Student: The target is a carrier domain-containing protein from Streptomyces: MTTATVNIEDLRALIAGALETEPDEVTDTAHFTDELEIDSLMLLEISTRIENAYGIPVDDVVISGVQTLAELHTFLTSRLGGEQSA

The starting binder is this antibody Fv: VH: QVQLQESGPGLVKPSETLSVTCTVSGGSSSSSYYFLGWIRQPPGKGLEWIGSILSSGYIRYNPSLKSRVTISVDTSKNQFSLKLSSVTAADTAVYYCARSELRVDPDDDSATRVPFPHWGQGTLVTVSS VL: DIQMTQSPSTLSASVGDSVTITCRASQSVSNFLAWYQQKPGKAPKLLIYKASNLESGVPSRFSGSGSGTEFTLTISSLQPDDFATYYCQQYLYIPLTFGQGTKLEIK

Predicted starting complex, target first:
Amino acid sequence: MTTATVNIEDLRALIAGALETEPDEVTDTAHFTDELEIDSLMLLEISTRIENAYGIPVDDVVISGVQTLAELHTFLTSRLGGEQSA
Amino acid sequence: QVQLQESGPGLVKPSETLSVTCTVSGGSSSSSYYFLGWIRQPPGKGLEWIGSILSSGYIRYNPSLKSRVTISVDTSKNQFSLKLSSVTAADTAVYYCARSELRVDPDDDSATRVPFPHWGQGTLVTVSS
Amino acid sequence: DIQMTQSPSTLSASVGDSVTITCRASQSVSNFLAWYQQKPGKAPKLLIYKASNLESGVPSRFSGSGSGTEFTLTISSLQPDDFATYYCQQYLYIPLTFGQGTKLEIK
């Protein structure tokens, strides 16, 4: 009945770890390039961690163009949305 | 339900290519997102991840082995294979295939990877002259 | 590469004891950490994933905790079936890496 989602706090911790910062600095709406200074190399690193954690290919994450944690969460939830709770 | 079985020659000569095949059988996955991986264990020693193929077709290799390893899949036979070239005695190990899956937590509907809940029984490959 | 260091390497205990095995990562792996049990001649068996989630069919005397760089596996009230080798494994970074193992022996 419900579709699968991604735990946003897991995702926050993943991004914060890649940035070597505290999770509370990665707010839901902080802009990746403008506020968090995530460049293309860092985006690739984050995308690789997402692939390892969720199975979504790096290229798909990079092409998505998401700019916030909230957008990334929505994107990942959309990709995983066919998965059912056991 | 998912079952994995490794097969291949148990003995390989130095400098030649080691080859192992994993046959995957059993019920359909409840997830579109999974990894099929190769892990090896030298006798009496720890575990080393060799590489994985994602359900999307992308392959990831351990950088330490990347120059010598090829993973391939034959979806018509439900098989995926490992080739490791230029072997030495250091490549003697039990070779396992394993499958990850994506699980959805019923309490909060979050999805997460379960790295390797399914393993084959392993096959020993000895590199010896 | 992320190095996973387990301690102790060998642990002696008696049936009924409670034991704790520690796994340390060289960098944060968040909660993407699994624990496996392996008996001689057998494939590893998944016990715990995502640091603290118990795999189906694994007895509740097994529990996992930790995040970041420090993780523990606790086995309460040891049973004869629990004497085995235990491995942690991180799955956030390529290459996926395992700890060197902890052998739990009967005293």

How does it sit on the target?

Tutor: The structures and effects we discuss all come from computer predictions, not measurements. Numbering is sequential along each chain, and binder residues are marked heavy or light.

In CDR-H1, heavy Y33 rests against target G55, I56 and L80. CDR-H3 makes backbone-to-backbone hydrogen bonds, from heavy D109 and A111 to target T5 and from heavy R113 to target A53. CDR-L3 covers target L14, R49 and N52. Salt bridges join heavy R60 to target E51 and light K50 to target D10.

Student: What happens with heavy R60N, L102M and V104Q plus light L92M?

Tutor: Heavy R60 pairs with target E51, heavy L102 and V104 both meet target E83, and light L92 contacts target L14, R49 and N52. The variant is predicted to bind far worse, with no reliable placement. Losing the salt bridge may contribute, but the four effects cannot be separated.

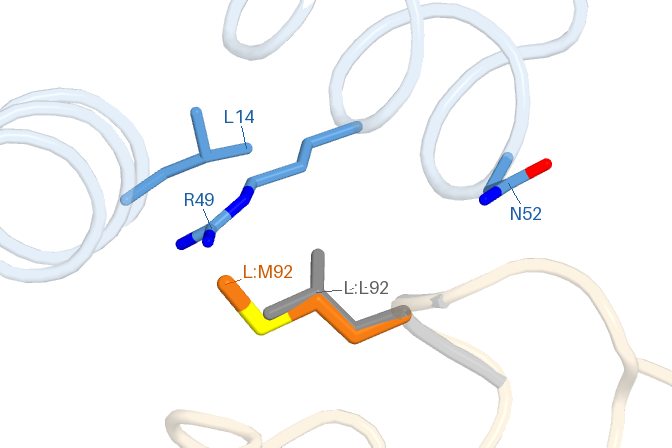
Light L92M, laid onto the earlier pose near target L14, R49 and N52, with the old side chain gray, the new one orange and target residues blue. Each close-up shows one of several predicted models, with close polar atoms joined by dashes; the text follows the consensus of the predictions, so the two can differ.

Student: And heavy L54G, R103Y, A111S and P117A together?

Tutor: Heavy L54 lies against target E51 and heavy A111 bonds to target T5, while the other two lack steady contacts. The modelled interaction gets much weaker than the start's, and the pose is uncertain. Adding glycine and removing proline might loosen the loops, though no single mutation can be blamed.

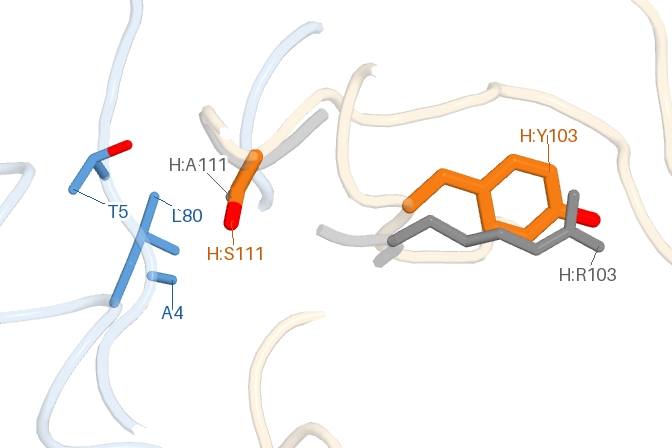
Heavy A111S and R103Y with target A4, T5 and L80.

Student: What about heavy P106V alone?

Tutor: This CDR-H3 proline only grazes target S85 and A86. The variant is expected to be a weaker binder than the start. It has no dependable pose, and such faint contacts explain little, so the cause may be loop shape.

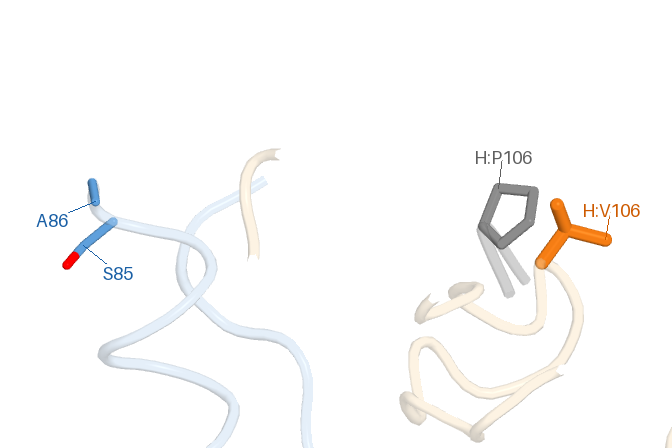
Heavy P106V near target S85 and A86.

Student: Suppose heavy V104Q and A111Y are combined with light L92Q and I94W?

Tutor: Heavy V104 touches target A4 and E83 through S85, heavy A111 bonds to target T5, and both light residues contact target N52. The combination is computed to be highly unfavorable, leaving no trustworthy pose. The large rings may crowd the interface, or the glutamines may spoil nonpolar packing.

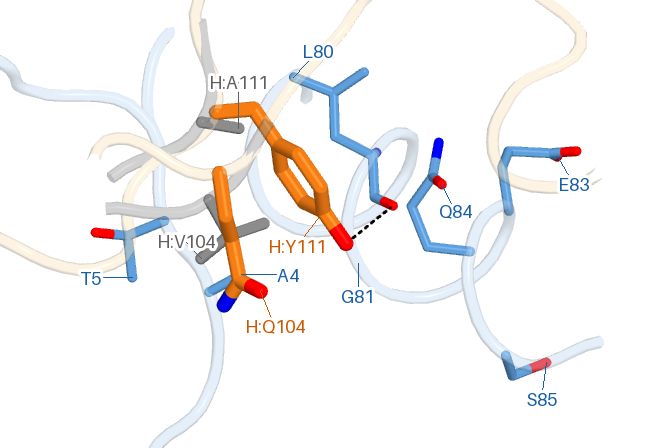
Heavy A111Y and V104Q with target A4, T5, L80, E83 and their neighbors.

Student: What does light S30A do?

Tutor: That CDR-L1 serine just brushes target A13. With alanine the modelled interaction gets stronger, and this variant replaces the start as the current lead. The alanine has no steady contact, but heavy L102 gains packing against target L80, suggesting an indirect effect.

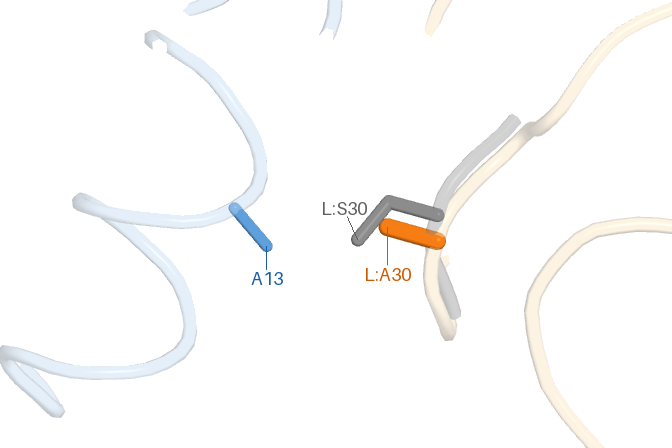
Light S30A beside target A13.

Student: On that lead, how does heavy L54K fare?

Tutor: The leucine, in CDR-H2, leans on target E51. The variant is predicted to bind worse and is dropped. Although lysine might seem a natural partner for glutamate, the binder adopts a different pose, where the lysine merely skims target L19.

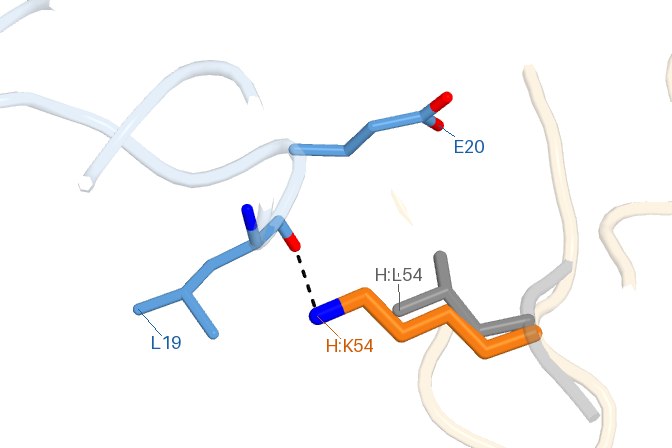
Heavy L54K near target L19 and E20, with the old binder laid onto the new pose.

Student: And light I94D?

Tutor: This CDR-L3 isoleucine sits against target N52. Predicted binding is about the same, so the lead stays. Aspartate hydrogen-bonds to that asparagine, and heavy D109 gains contact with target T2. The new bond may simply offset the lost packing.

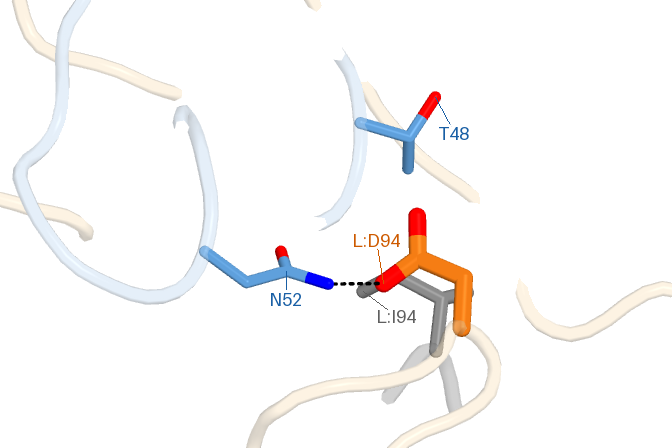
Light I94D with target T48 and N52.

Student: What about heavy S30I?

Tutor: The serine, in CDR-H1, is in marginal contact with target E83. The mutation is computed to be unfavorable. Isoleucine finds no steady partner, and heavy F35 loses contact with target E51. A branched, nonpolar group here may disturb the loop.

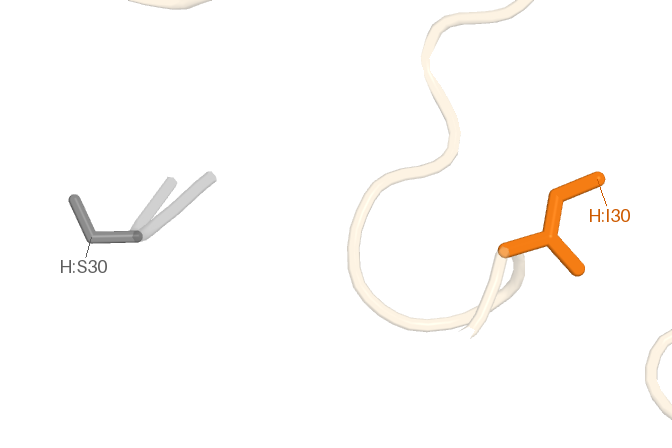
Heavy S30I, with the old binder laid onto the new pose and no target residue close enough to draw.

Student: What follows from heavy Y33E?

Tutor: In the current lead, the tyrosine lies across target G55, I56, P57 and L80 and hydrogen-bonds to target R79. The variant is expected to be a far weaker binder, and cannot be placed with confidence. Glutamate probably suits this largely nonpolar patch poorly, bringing a charge where a broad ring fits.

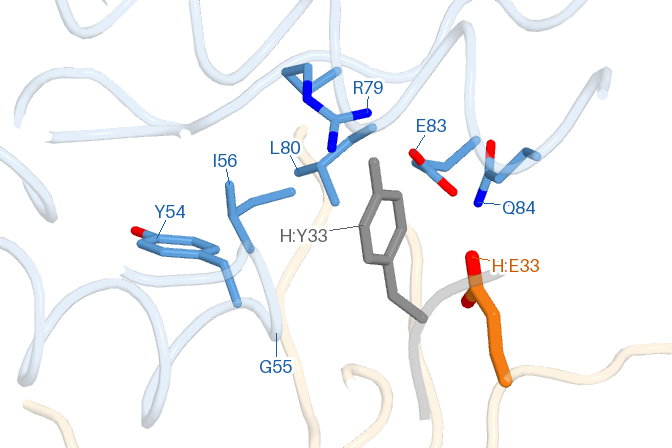
Heavy Y33E among target residues including G55, I56, R79 and L80.

Student: How about heavy S30N?

Tutor: Again the serine only just reaches target E83. This time the modelled interaction is essentially unchanged, and the lead stands. Asparagine keeps that faint contact. Heavy D109 gains packing with target T2, while heavy L102 and S110 lose theirs with target L80 and N7. The position seems to accept a polar group more readily than isoleucine.

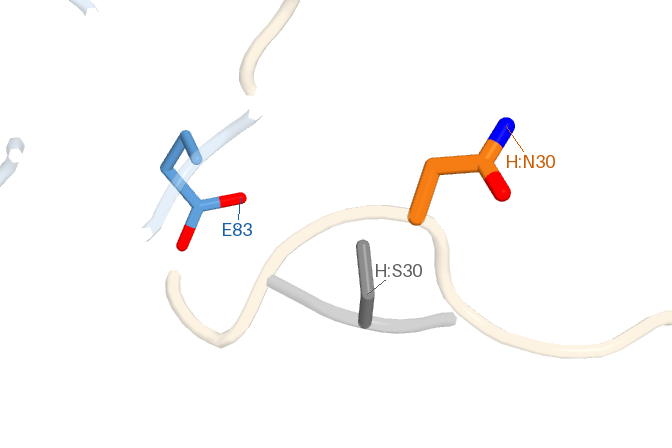
Heavy S30N beside target E83.

Student: And light Y91T?

Tutor: This CDR-L3 tyrosine lightly touches target N52 and A53. The variant is predicted to bind about as well, and is not kept. Threonine still grazes target N52, so the ring apparently adds little.

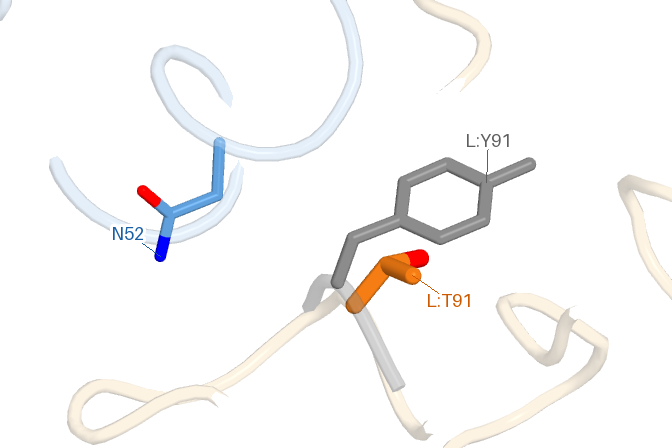
Light Y91T near target N52.

Student: What does heavy S110P do?

Tutor: The serine nestles against target V6 and N7. With proline, the modelled interaction gets far weaker and no clear pose emerges. Proline restricts the backbone and lacks an amide hydrogen, so it may disrupt the neighboring bonds to target T5.

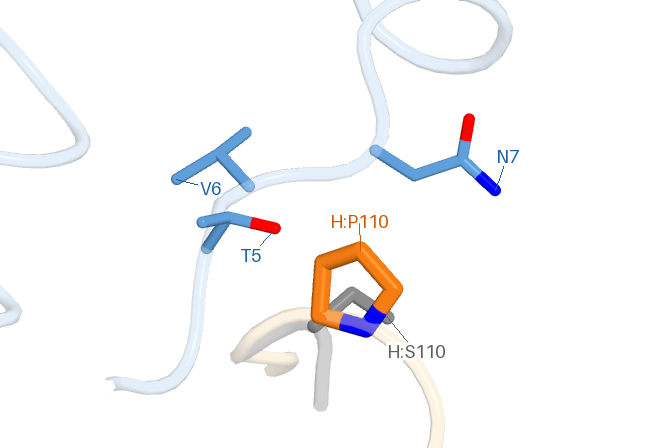
Heavy S110P with target T5, V6 and N7.

Student: And heavy P106Y?

Tutor: In the current lead this proline has no lasting target contact. Tyrosine is computed to be strongly unfavorable, with the pose unresolved. As with valine, contacts offer no explanation; perhaps bulky or nonpolar replacements alter the loop's fold.

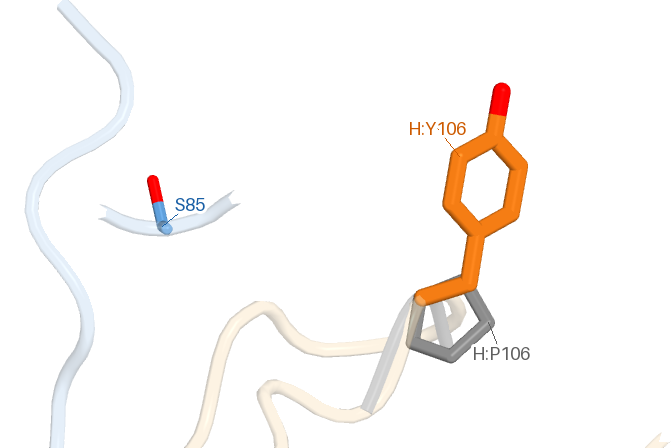
Heavy P106Y near target S85.

Student: What about heavy L54K, P106D and R113L with light N31S?

Tutor: Heavy L54 meets target E51, and heavy P106 has no steady partner. Heavy R113 bonds to the backbones of target N52 and A53, and light N31 bonds to target D10. The variant is predicted to bind better and becomes the current lead, with all four mutations carried forward.

Heavy L113 keeps the bond to target A53 and adds packing against target Y54 and G55. Heavy K54 and light S31 retain their predecessors' partners, and heavy D106 stays free. Heavy S31 loses its bond to target E83, and heavy F35 its contact with target E51. The leucine's packing is a plausible cause, but nothing isolates it. Heavy K54 is unfavorable alone, so context seems to matter, and heavy position 106 evidently need not be proline.

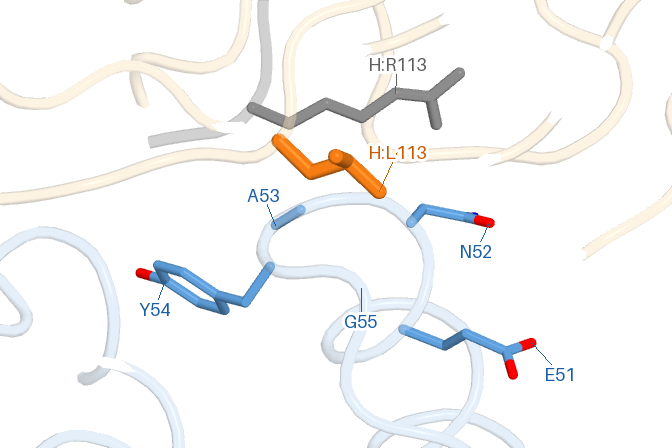
Heavy R113L with target E51 through G55.

Student: How does heavy A111Q fare on this lead?

Tutor: The alanine's backbone pairs with that of target T5. The variant is expected to be a much weaker binder, and has no convincing pose. Glutamine may be too large here. The earlier serine and tyrosine variants are consistent with a preference for alanine, though both carry other mutations.

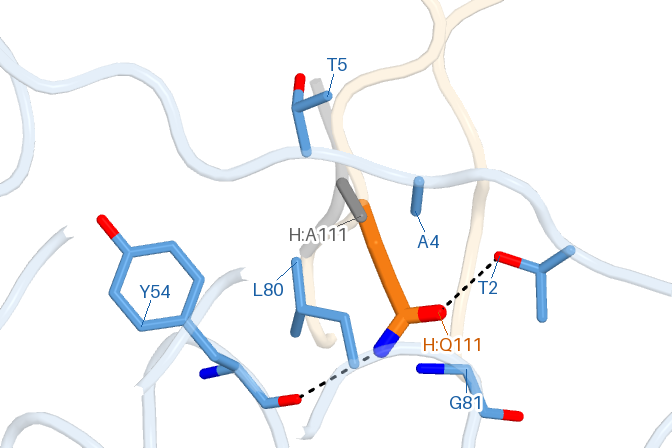
Heavy A111Q among target residues including A4, T5, Y54 and L80.

Student: And light I94D in this background?

Tutor: The isoleucine still rests on target N52. Now the modelled interaction gets much stronger, making this the current lead. Aspartate again hydrogen-bonds to target N52, but so does heavy K54, and heavy F35 settles against target E51 and N52. The salt bridge from heavy R60 to target E51 disappears, as does the hydrogen bond from light Y93 to target R49.

The lysine and aspartate may cooperate around target N52, which would explain why aspartate is neutral earlier. That is an inference, since the backgrounds differ at three other positions too.

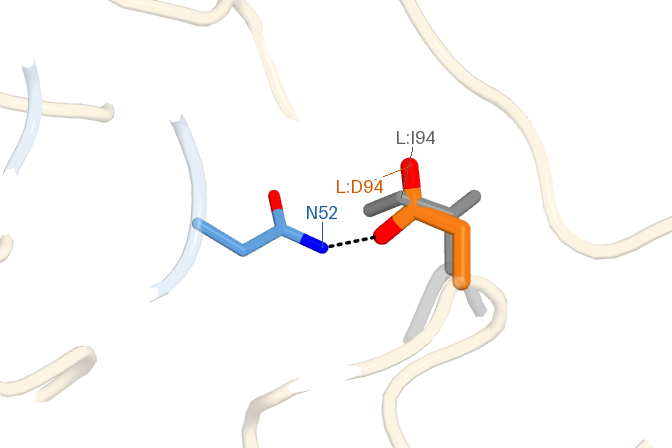
Light I94D beside target N52.

Student: What about heavy S31R?

Tutor: In this lead the serine makes only glancing contact with target E83. Predicted binding hardly moves, so the mutation is not kept. Arginine brushes target E83 and Q84 without forming a salt bridge, perhaps because it stays mobile at the rim.

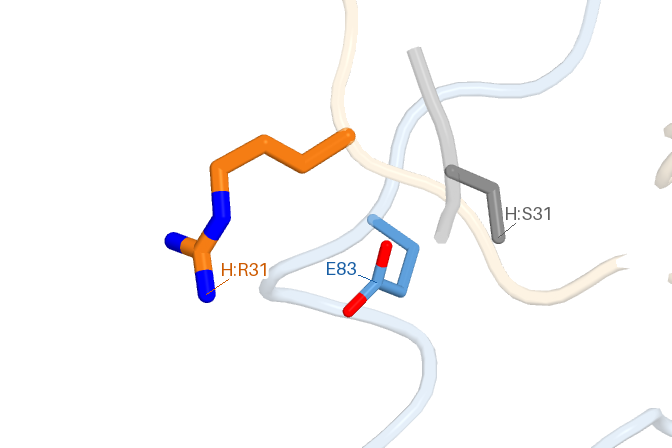
Heavy S31R near target E83.

Student: Which design is best overall?

Tutor: The one carrying heavy L54K, P106D and R113L with light S30A, N31S and I94D. It is predicted to bind far better than the start, with a confidently modelled interface. Its sequence is: VH: QVQLQESGPGLVKPSETLSVTCTVSGGSSSSSYYFLGWIRQPPGKGLEWIGSIKSSGYIRYNPSLKSRVTISVDTSKNQFSLKLSSVTAADTAVYYCARSELRVDDDDDSATLVPFPHWGQGTLVTVSS VL: DIQMTQSPSTLSASVGDSVTITCRASQSVASFLAWYQQKPGKAPKLLIYKASNLESGVPSRFSGSGSGTEFTLTISSLQPDDFATYYCQQYLYDPLTFGQGTKLEIK

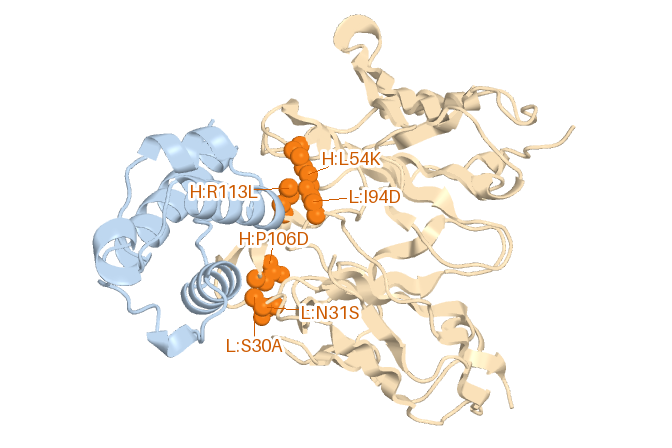
The final complex, with the target pale blue, the binder pale orange and side chains that differ from the start as orange spheres.

Student: So what does this target want from a binder?

Tutor: The predictions favor an aromatic ring at heavy 33, over target G55, I56, P57 and L80. They also favor a CDR-H3 whose backbone pairs with target T5 and A53, with serine at heavy 110 and a small alanine at heavy 111. Leucine at heavy 113 fits against target Y54, though its own contribution is uncertain.

Around target N52 they favor polar partners in combination, aspartate at light 94 and lysine at heavy 54, flanked by nonpolar heavy F35 and light L92. Target D10 is met by a hydrogen-bonding side chain at light 31 and a positive charge at light 50, although no variant tests that charge.

They disfavor glutamate at heavy 33, proline at heavy 110, bulk at heavy 111, valine or tyrosine at heavy 106, isoleucine at heavy 30, and lysine at heavy 54 without its accompanying mutations. A complementary charge near a target glutamate is not enough on its own, and a mutation that is neutral in one background can be worth revisiting once its surroundings change.